The starting design is a nanobody, a single antibody domain with three binding loops (CDR1, CDR2 and CDR3), and it has no reliably modelled position on its target, the phosphocarrier protein HPr from Actinomycetes. All structures and binding outcomes here are computed, not measured.

Target: MPDRSVVIASANGLHARPASLFVQAVAASGLAVELTRGDKTLNASSILGLISLGLQHGDEVTLHAEGDNADAVLDDLAGFLGTDHDA

Starting nanobody: QVQLVESGGGLVQPGGSLRLSCAASGFSITLYDMYWVRQAPGKGPEWLSHMNFRGDSTKYTDSVKGRFTISRDNAKNTLYLQMNSLKPDDTAVYYCVARGFLRPGIEYWGQGTQVTVSS

Co-folded model of the target and the binder:
């Protein structure tokens, strides 16, 4: 069951611009991607859901998806979240 | 391990057709802008065609527009180039190139496939 954990690297957290890019990539992948922080899990294709989590620099999240190429998709998504987009 | 493997090249007569394939592994082509590039002997690389990561925008250089068609099959993680009305000037090594949408500094190249157009 493919999971990837990553620490949010952006200095200002996952605000609207990086959240929008993330959601576009999830949609393009064609996979149902779930994002978990603590005990909350949401569909990673929901930009409003992602913003409402208030993800901050240093927060750890776990991504889950199933399907063909899920491991490769999760690697790219986790790599994105693990990059500081505010530097 | 990331890899792009081109295939489908060969010898073809002028006016003929070939379809090139580029099988990707280690990444999903749905998250990458994809390109076809060729290099003829003694020349620098020439970009030919581009498809954005969503698959909804394609571009072509003037010399191949109307003759070449870029396409992909997401389920097979494979990019294609349909080449029609081939000319001797199309003789080159053809490369598949991927550039990340989420990580634009990432660029992957295949080893290339030889296309030779000669009678």

Residues are numbered sequentially along each chain, without an antibody numbering scheme. Each variant makes one replacement in the template, the best design so far.

The first replacement is F to L at position 53, in CDR2, where the phenylalanine has no dependable contacts. With this variant, the binder is predicted to hold the target more loosely. It still lacks a settled pose, so no contact explains the loss.

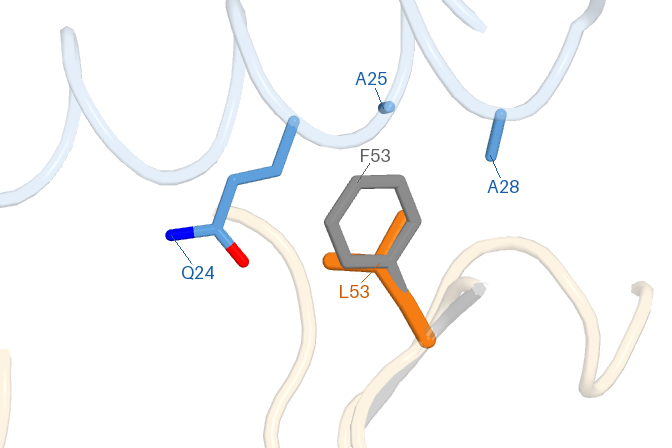
F to L at position 53 near target Q24, A25 and A28, with the old binder laid onto the new pose, the old side chain gray, the new one orange and target residues blue. In every panel, a dashed line is a polar contact in that particular model; the description keeps to bonds found in a majority of the models.

Next comes E to R at position 107, in CDR3, also without known contacts. Here is what this does: it raises predicted affinity greatly, and the variant becomes the template. R107 makes no lasting contact, so the benefit is presumably indirect. A positive charge may suit this acidic target, or may alter how the loop sits. The binder now rests against two target helices, one carrying L21 to S29 and the other A72 to F80.

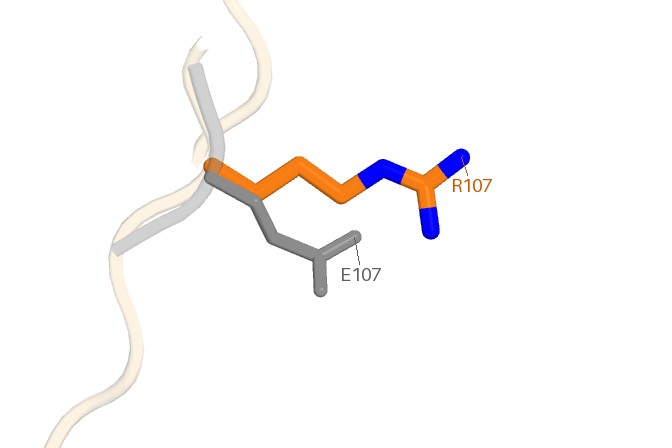
E to R at position 107, with no target residue close enough to draw.

L to P at position 31 changes a CDR1 leucine that packs against target A25, V73 and D76. The computed binding call is a large loss, and the pose becomes uncertain. Proline probably cannot span the two helices as leucine does, and it constrains the loop's backbone.

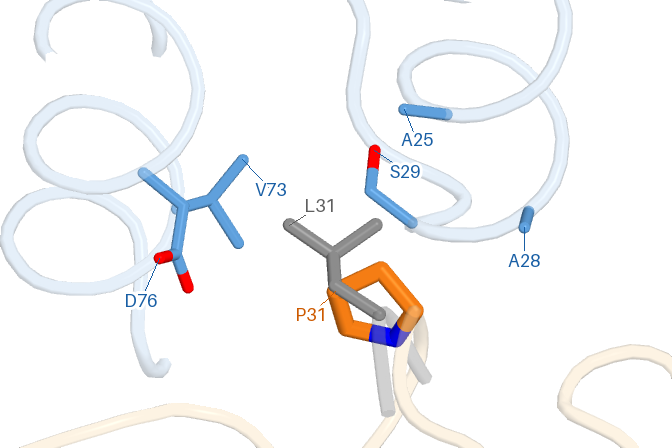
L to P at position 31, laid onto the earlier pose, with target A25, A28, S29, V73 and D76.

F to L at position 101 removes a CDR3 ring lying against target L21, Q24 and A25. The binder is then expected to bind much more loosely. Leucine keeps L21 and A25 but loses Q24, while binder L102 picks up target D76. The ring's broad face seems to matter beyond mere hydrophobicity.

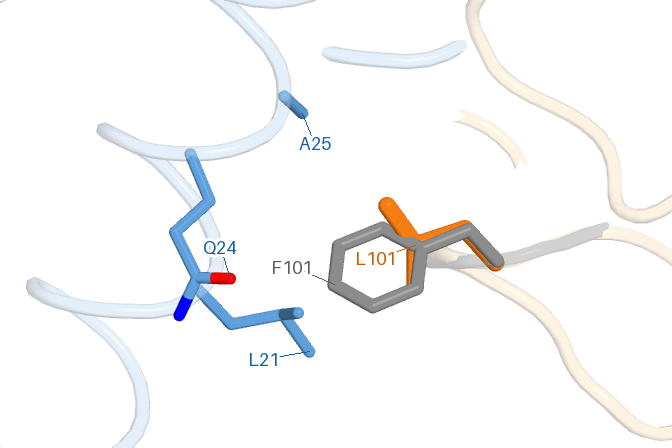
F to L at position 101, with target L21, Q24 and A25.

R to L at position 103, in CDR3, replaces an arginine that forms a salt bridge with target D76 and packs on G79. This lowers modelled affinity sharply and leaves no reliable pose. The spot likely needs a polar group, and leucine offers neither charge nor hydrogen bonds.

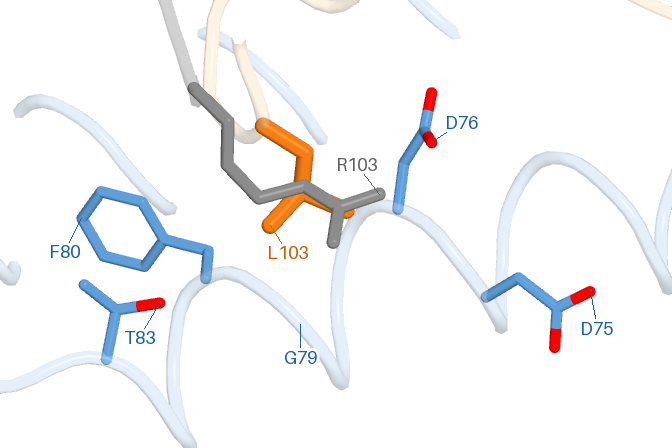
R to L at position 103, with target D75, D76, G79, F80 and T83.

F to D at position 101 returns to the ring on target L21, Q24 and A25. The predicted result is a large loss, with no dependable placement. A short, charged side chain is probably a poor cover for this mostly nonpolar patch.

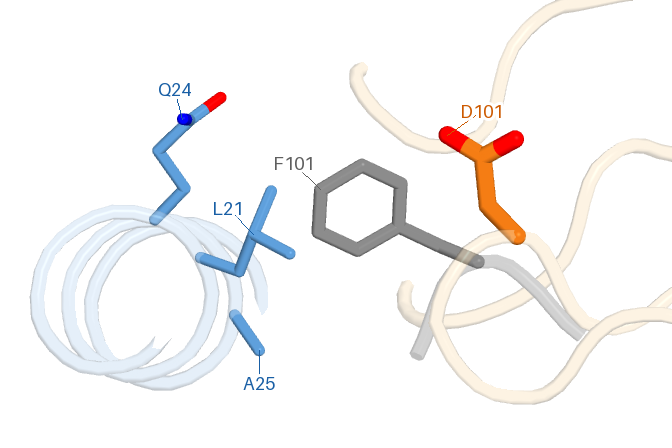
F to D at position 101, laid onto the earlier pose, with target L21, Q24 and A25.

L to S at position 102 alters the CDR3 leucine nestled among target L21, A25, L77 and F80. Once serine is in place, modelled binding is far looser and the pose is unresolved. A small polar residue would leave this hydrophobic hollow between the helices unfilled.

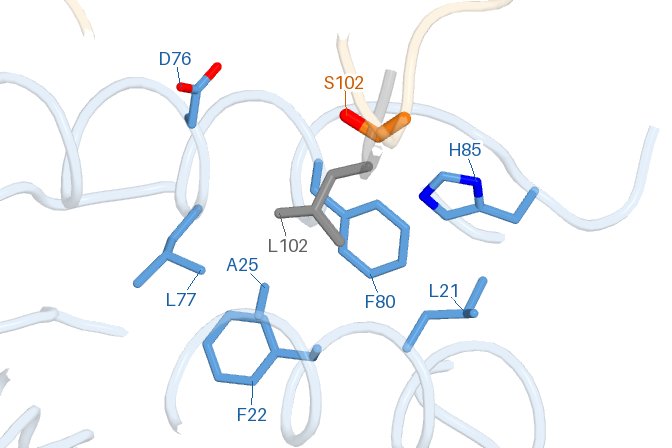
L to S at position 102, laid onto the earlier pose, with target L21, F22, A25, D76, L77 and F80.

L to A at position 102 exchanges the same leucine for a methyl side chain. Predicted affinity falls steeply, again without a clear pose. Since alanine is nonpolar, the hollow apparently demands bulk as well.

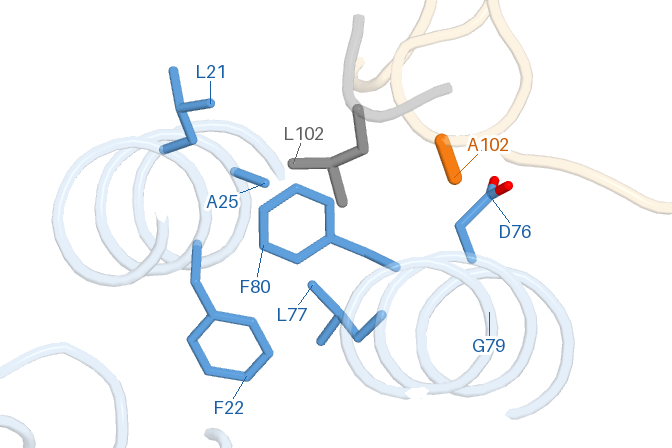
L to A at position 102, laid onto the earlier pose, with target L21, F22, A25, D76, L77 and F80.

T to G at position 30 removes a CDR1 side chain that only grazes target A28 and S29. The computed call is a large loss, and the binder has no settled placement. Such faint contacts do not explain this, though threonine may help shape the loop.

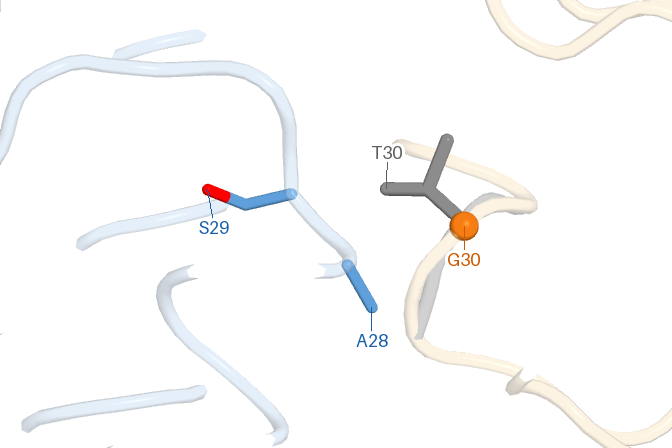
T to G at position 30, with target A28 and S29.

F to S at position 101 again replaces the ring covering target L21, Q24 and A25. This binder is expected to bind far more loosely, and its pose is uncertain. Serine carries no charge, so lost packing surface is the likely common thread at this position.

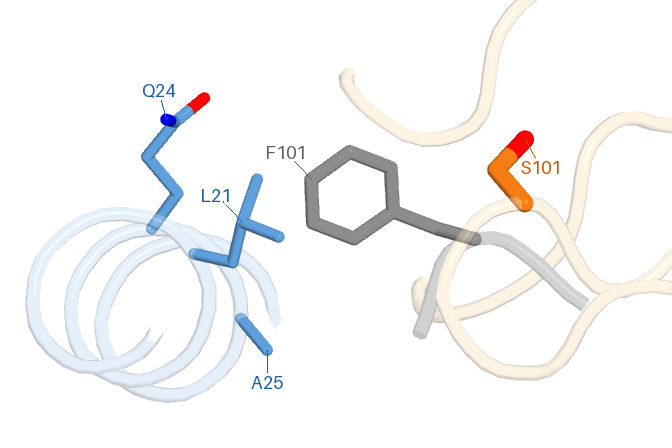
F to S at position 101, laid onto the earlier pose, with target L21, Q24 and A25.

T to Y at position 30 puts a ring where threonine brushes target A28 and S29. It greatly reduces predicted affinity and leaves no trustworthy pose. With both smaller and larger residues faring badly, threonine's compact, branched shape may be what suits the loop.

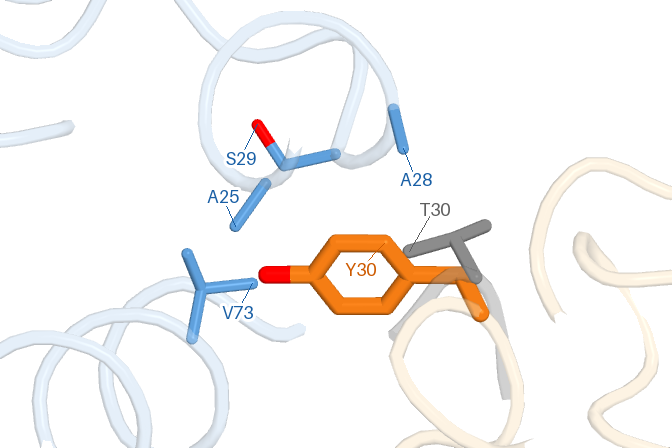
T to Y at position 30, with target A25, A28, S29 and V73.

F to I at position 27 changes a CDR1 residue in light contact with target A72 and D76. The modelled call is a gain, and this variant becomes the template. Isoleucine only skims A72, so added contact is not the explanation. A smaller aliphatic residue may let the loop settle better.

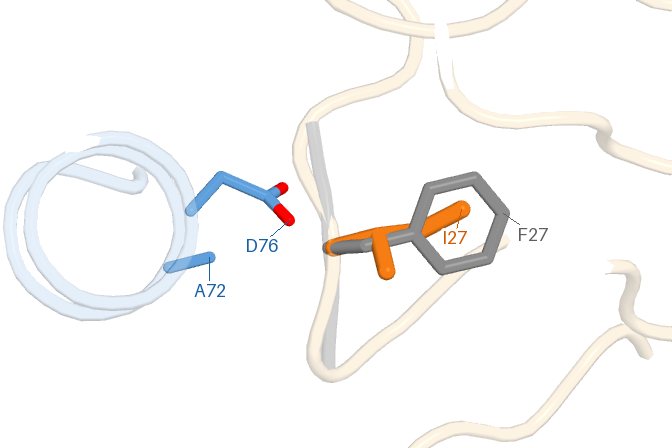
F to I at position 27, with target A72 and D76.

F to L at position 53 is now tried on this template, where the ring rests on target A28. The binder is predicted to bind more loosely. Leucine still reaches A28, but binder R54 loses its hydrogen bond to target Q24, and binder R103 its packing on G79. The ring may help position the rest of the interface.

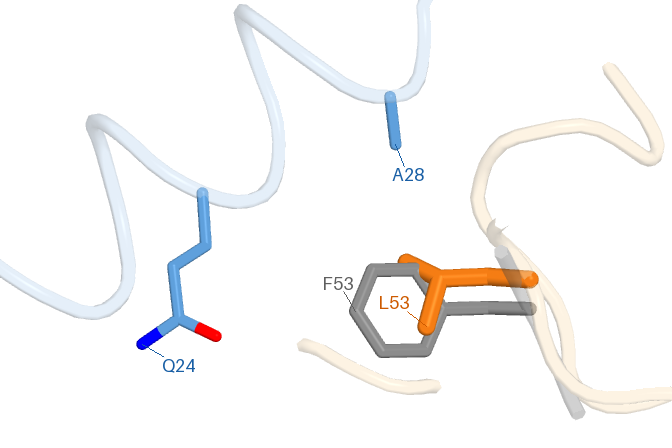
F to L at position 53, with target Q24 and A28.

L to M at position 102 revisits the hollow formed by target L21, A25, L77 and F80. Computed affinity drops a long way. Methionine keeps three of these partners but misses L21, and binder F101 loses target A25. Leucine's branched shape appears to matter along with its size.

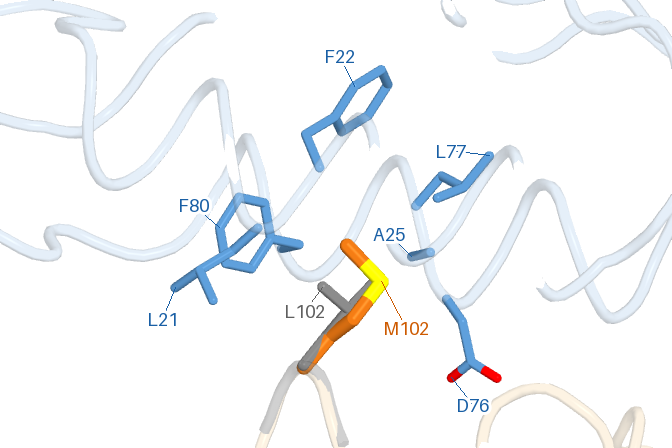
L to M at position 102, with target L21, F22, A25, D76, L77 and F80.

G to N at position 100 adds a side chain to a CDR3 residue with no persistent target contact. The predicted call is a gain, making this the template. Asparagine hydrogen bonds to target D76. Its amide is a natural donor for that carboxylate, which plausibly accounts for the improvement.

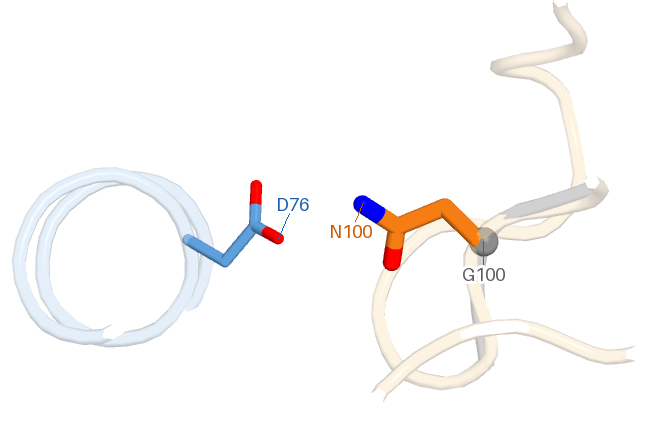
G to N at position 100, with target D76.

I to Y at position 27 replaces an isoleucine that now brushes target N69 and A72. With tyrosine, the binder is expected to bind much more loosely. The ring grazes only A72, and binder Y32 stops packing on target D76. As with phenylalanine, aromatic bulk here may disturb the seating of CDR1.

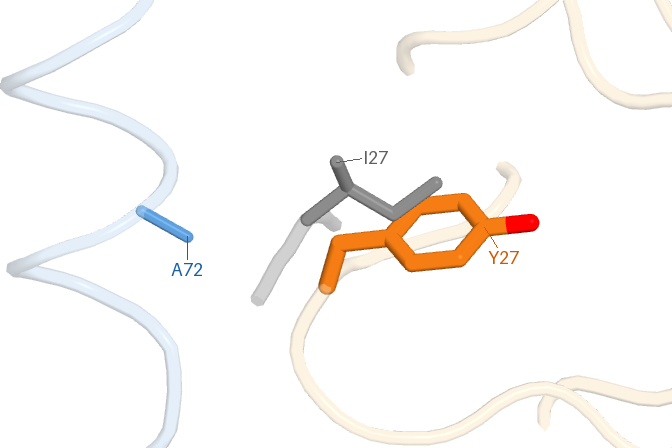
I to Y at position 27, with target A72.

R to Q at position 103 removes the charge that pairs with target D76, from a side chain also resting on G79. Predicted affinity stays about the same, and the template is retained. Glutamine hydrogen bonds to the backbone of target G79 and to T83, and packs on F80. These contacts seem to offset the salt bridge, as leucine could not.

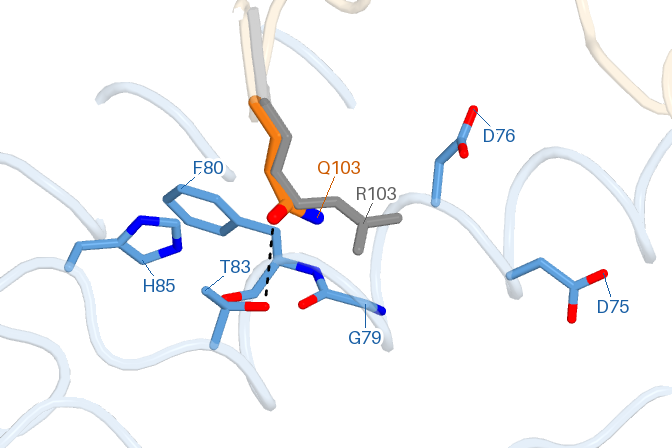
R to Q at position 103, with target D75, D76, G79, F80, T83 and H85.

The best design combines E to R at position 107, F to I at position 27 and G to N at position 100. It has a confidently modelled interface and is predicted to bind far better than the start.

Final nanobody: QVQLVESGGGLVQPGGSLRLSCAASGISITLYDMYWVRQAPGKGPEWLSHMNFRGDSTKYTDSVKGRFTISRDNAKNTLYLQMNSLKPDDTAVYYCVARNFLRPGIRYWGQGTQVTVSS

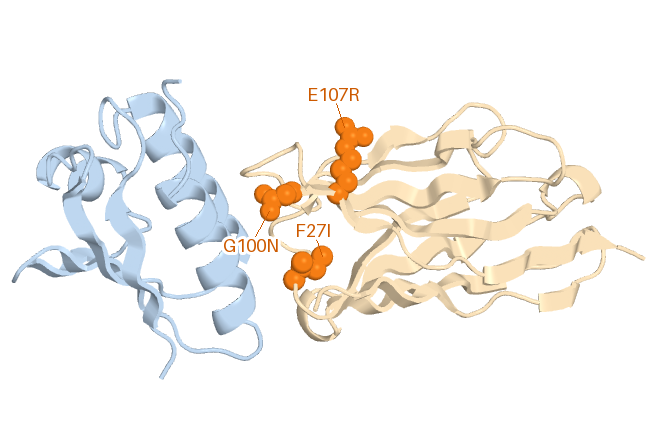
The final complex, with the target pale blue, the binder pale orange and side chains that differ from the start as orange spheres.

The predictions favor a binder that fits closely against the target's two helices. They call for leucine at binder position 102, among target L21, A25, L77 and F80, and leucine at 31, across target A25, S29, V73 and D76. Phenylalanine is preferred at 101, over target L21 and Q24, and at 53, over target Q24 and A28, with binder R54 hydrogen bonding to Q24.

Target D76 is the polar hub, taking hydrogen bonds from binder Y32 and N100 and a salt bridge from R103, although glutamine serves about equally at 103 through other partners. At the margins, the models prefer isoleucine at 27, threonine at 30 and arginine over glutamate at 107. They disfavor shrinking or reshaping the hydrophobic residues at 53, 101 and 102, proline at 31, leucine at 103, glycine at 30, and aromatic rings at 27 or 30.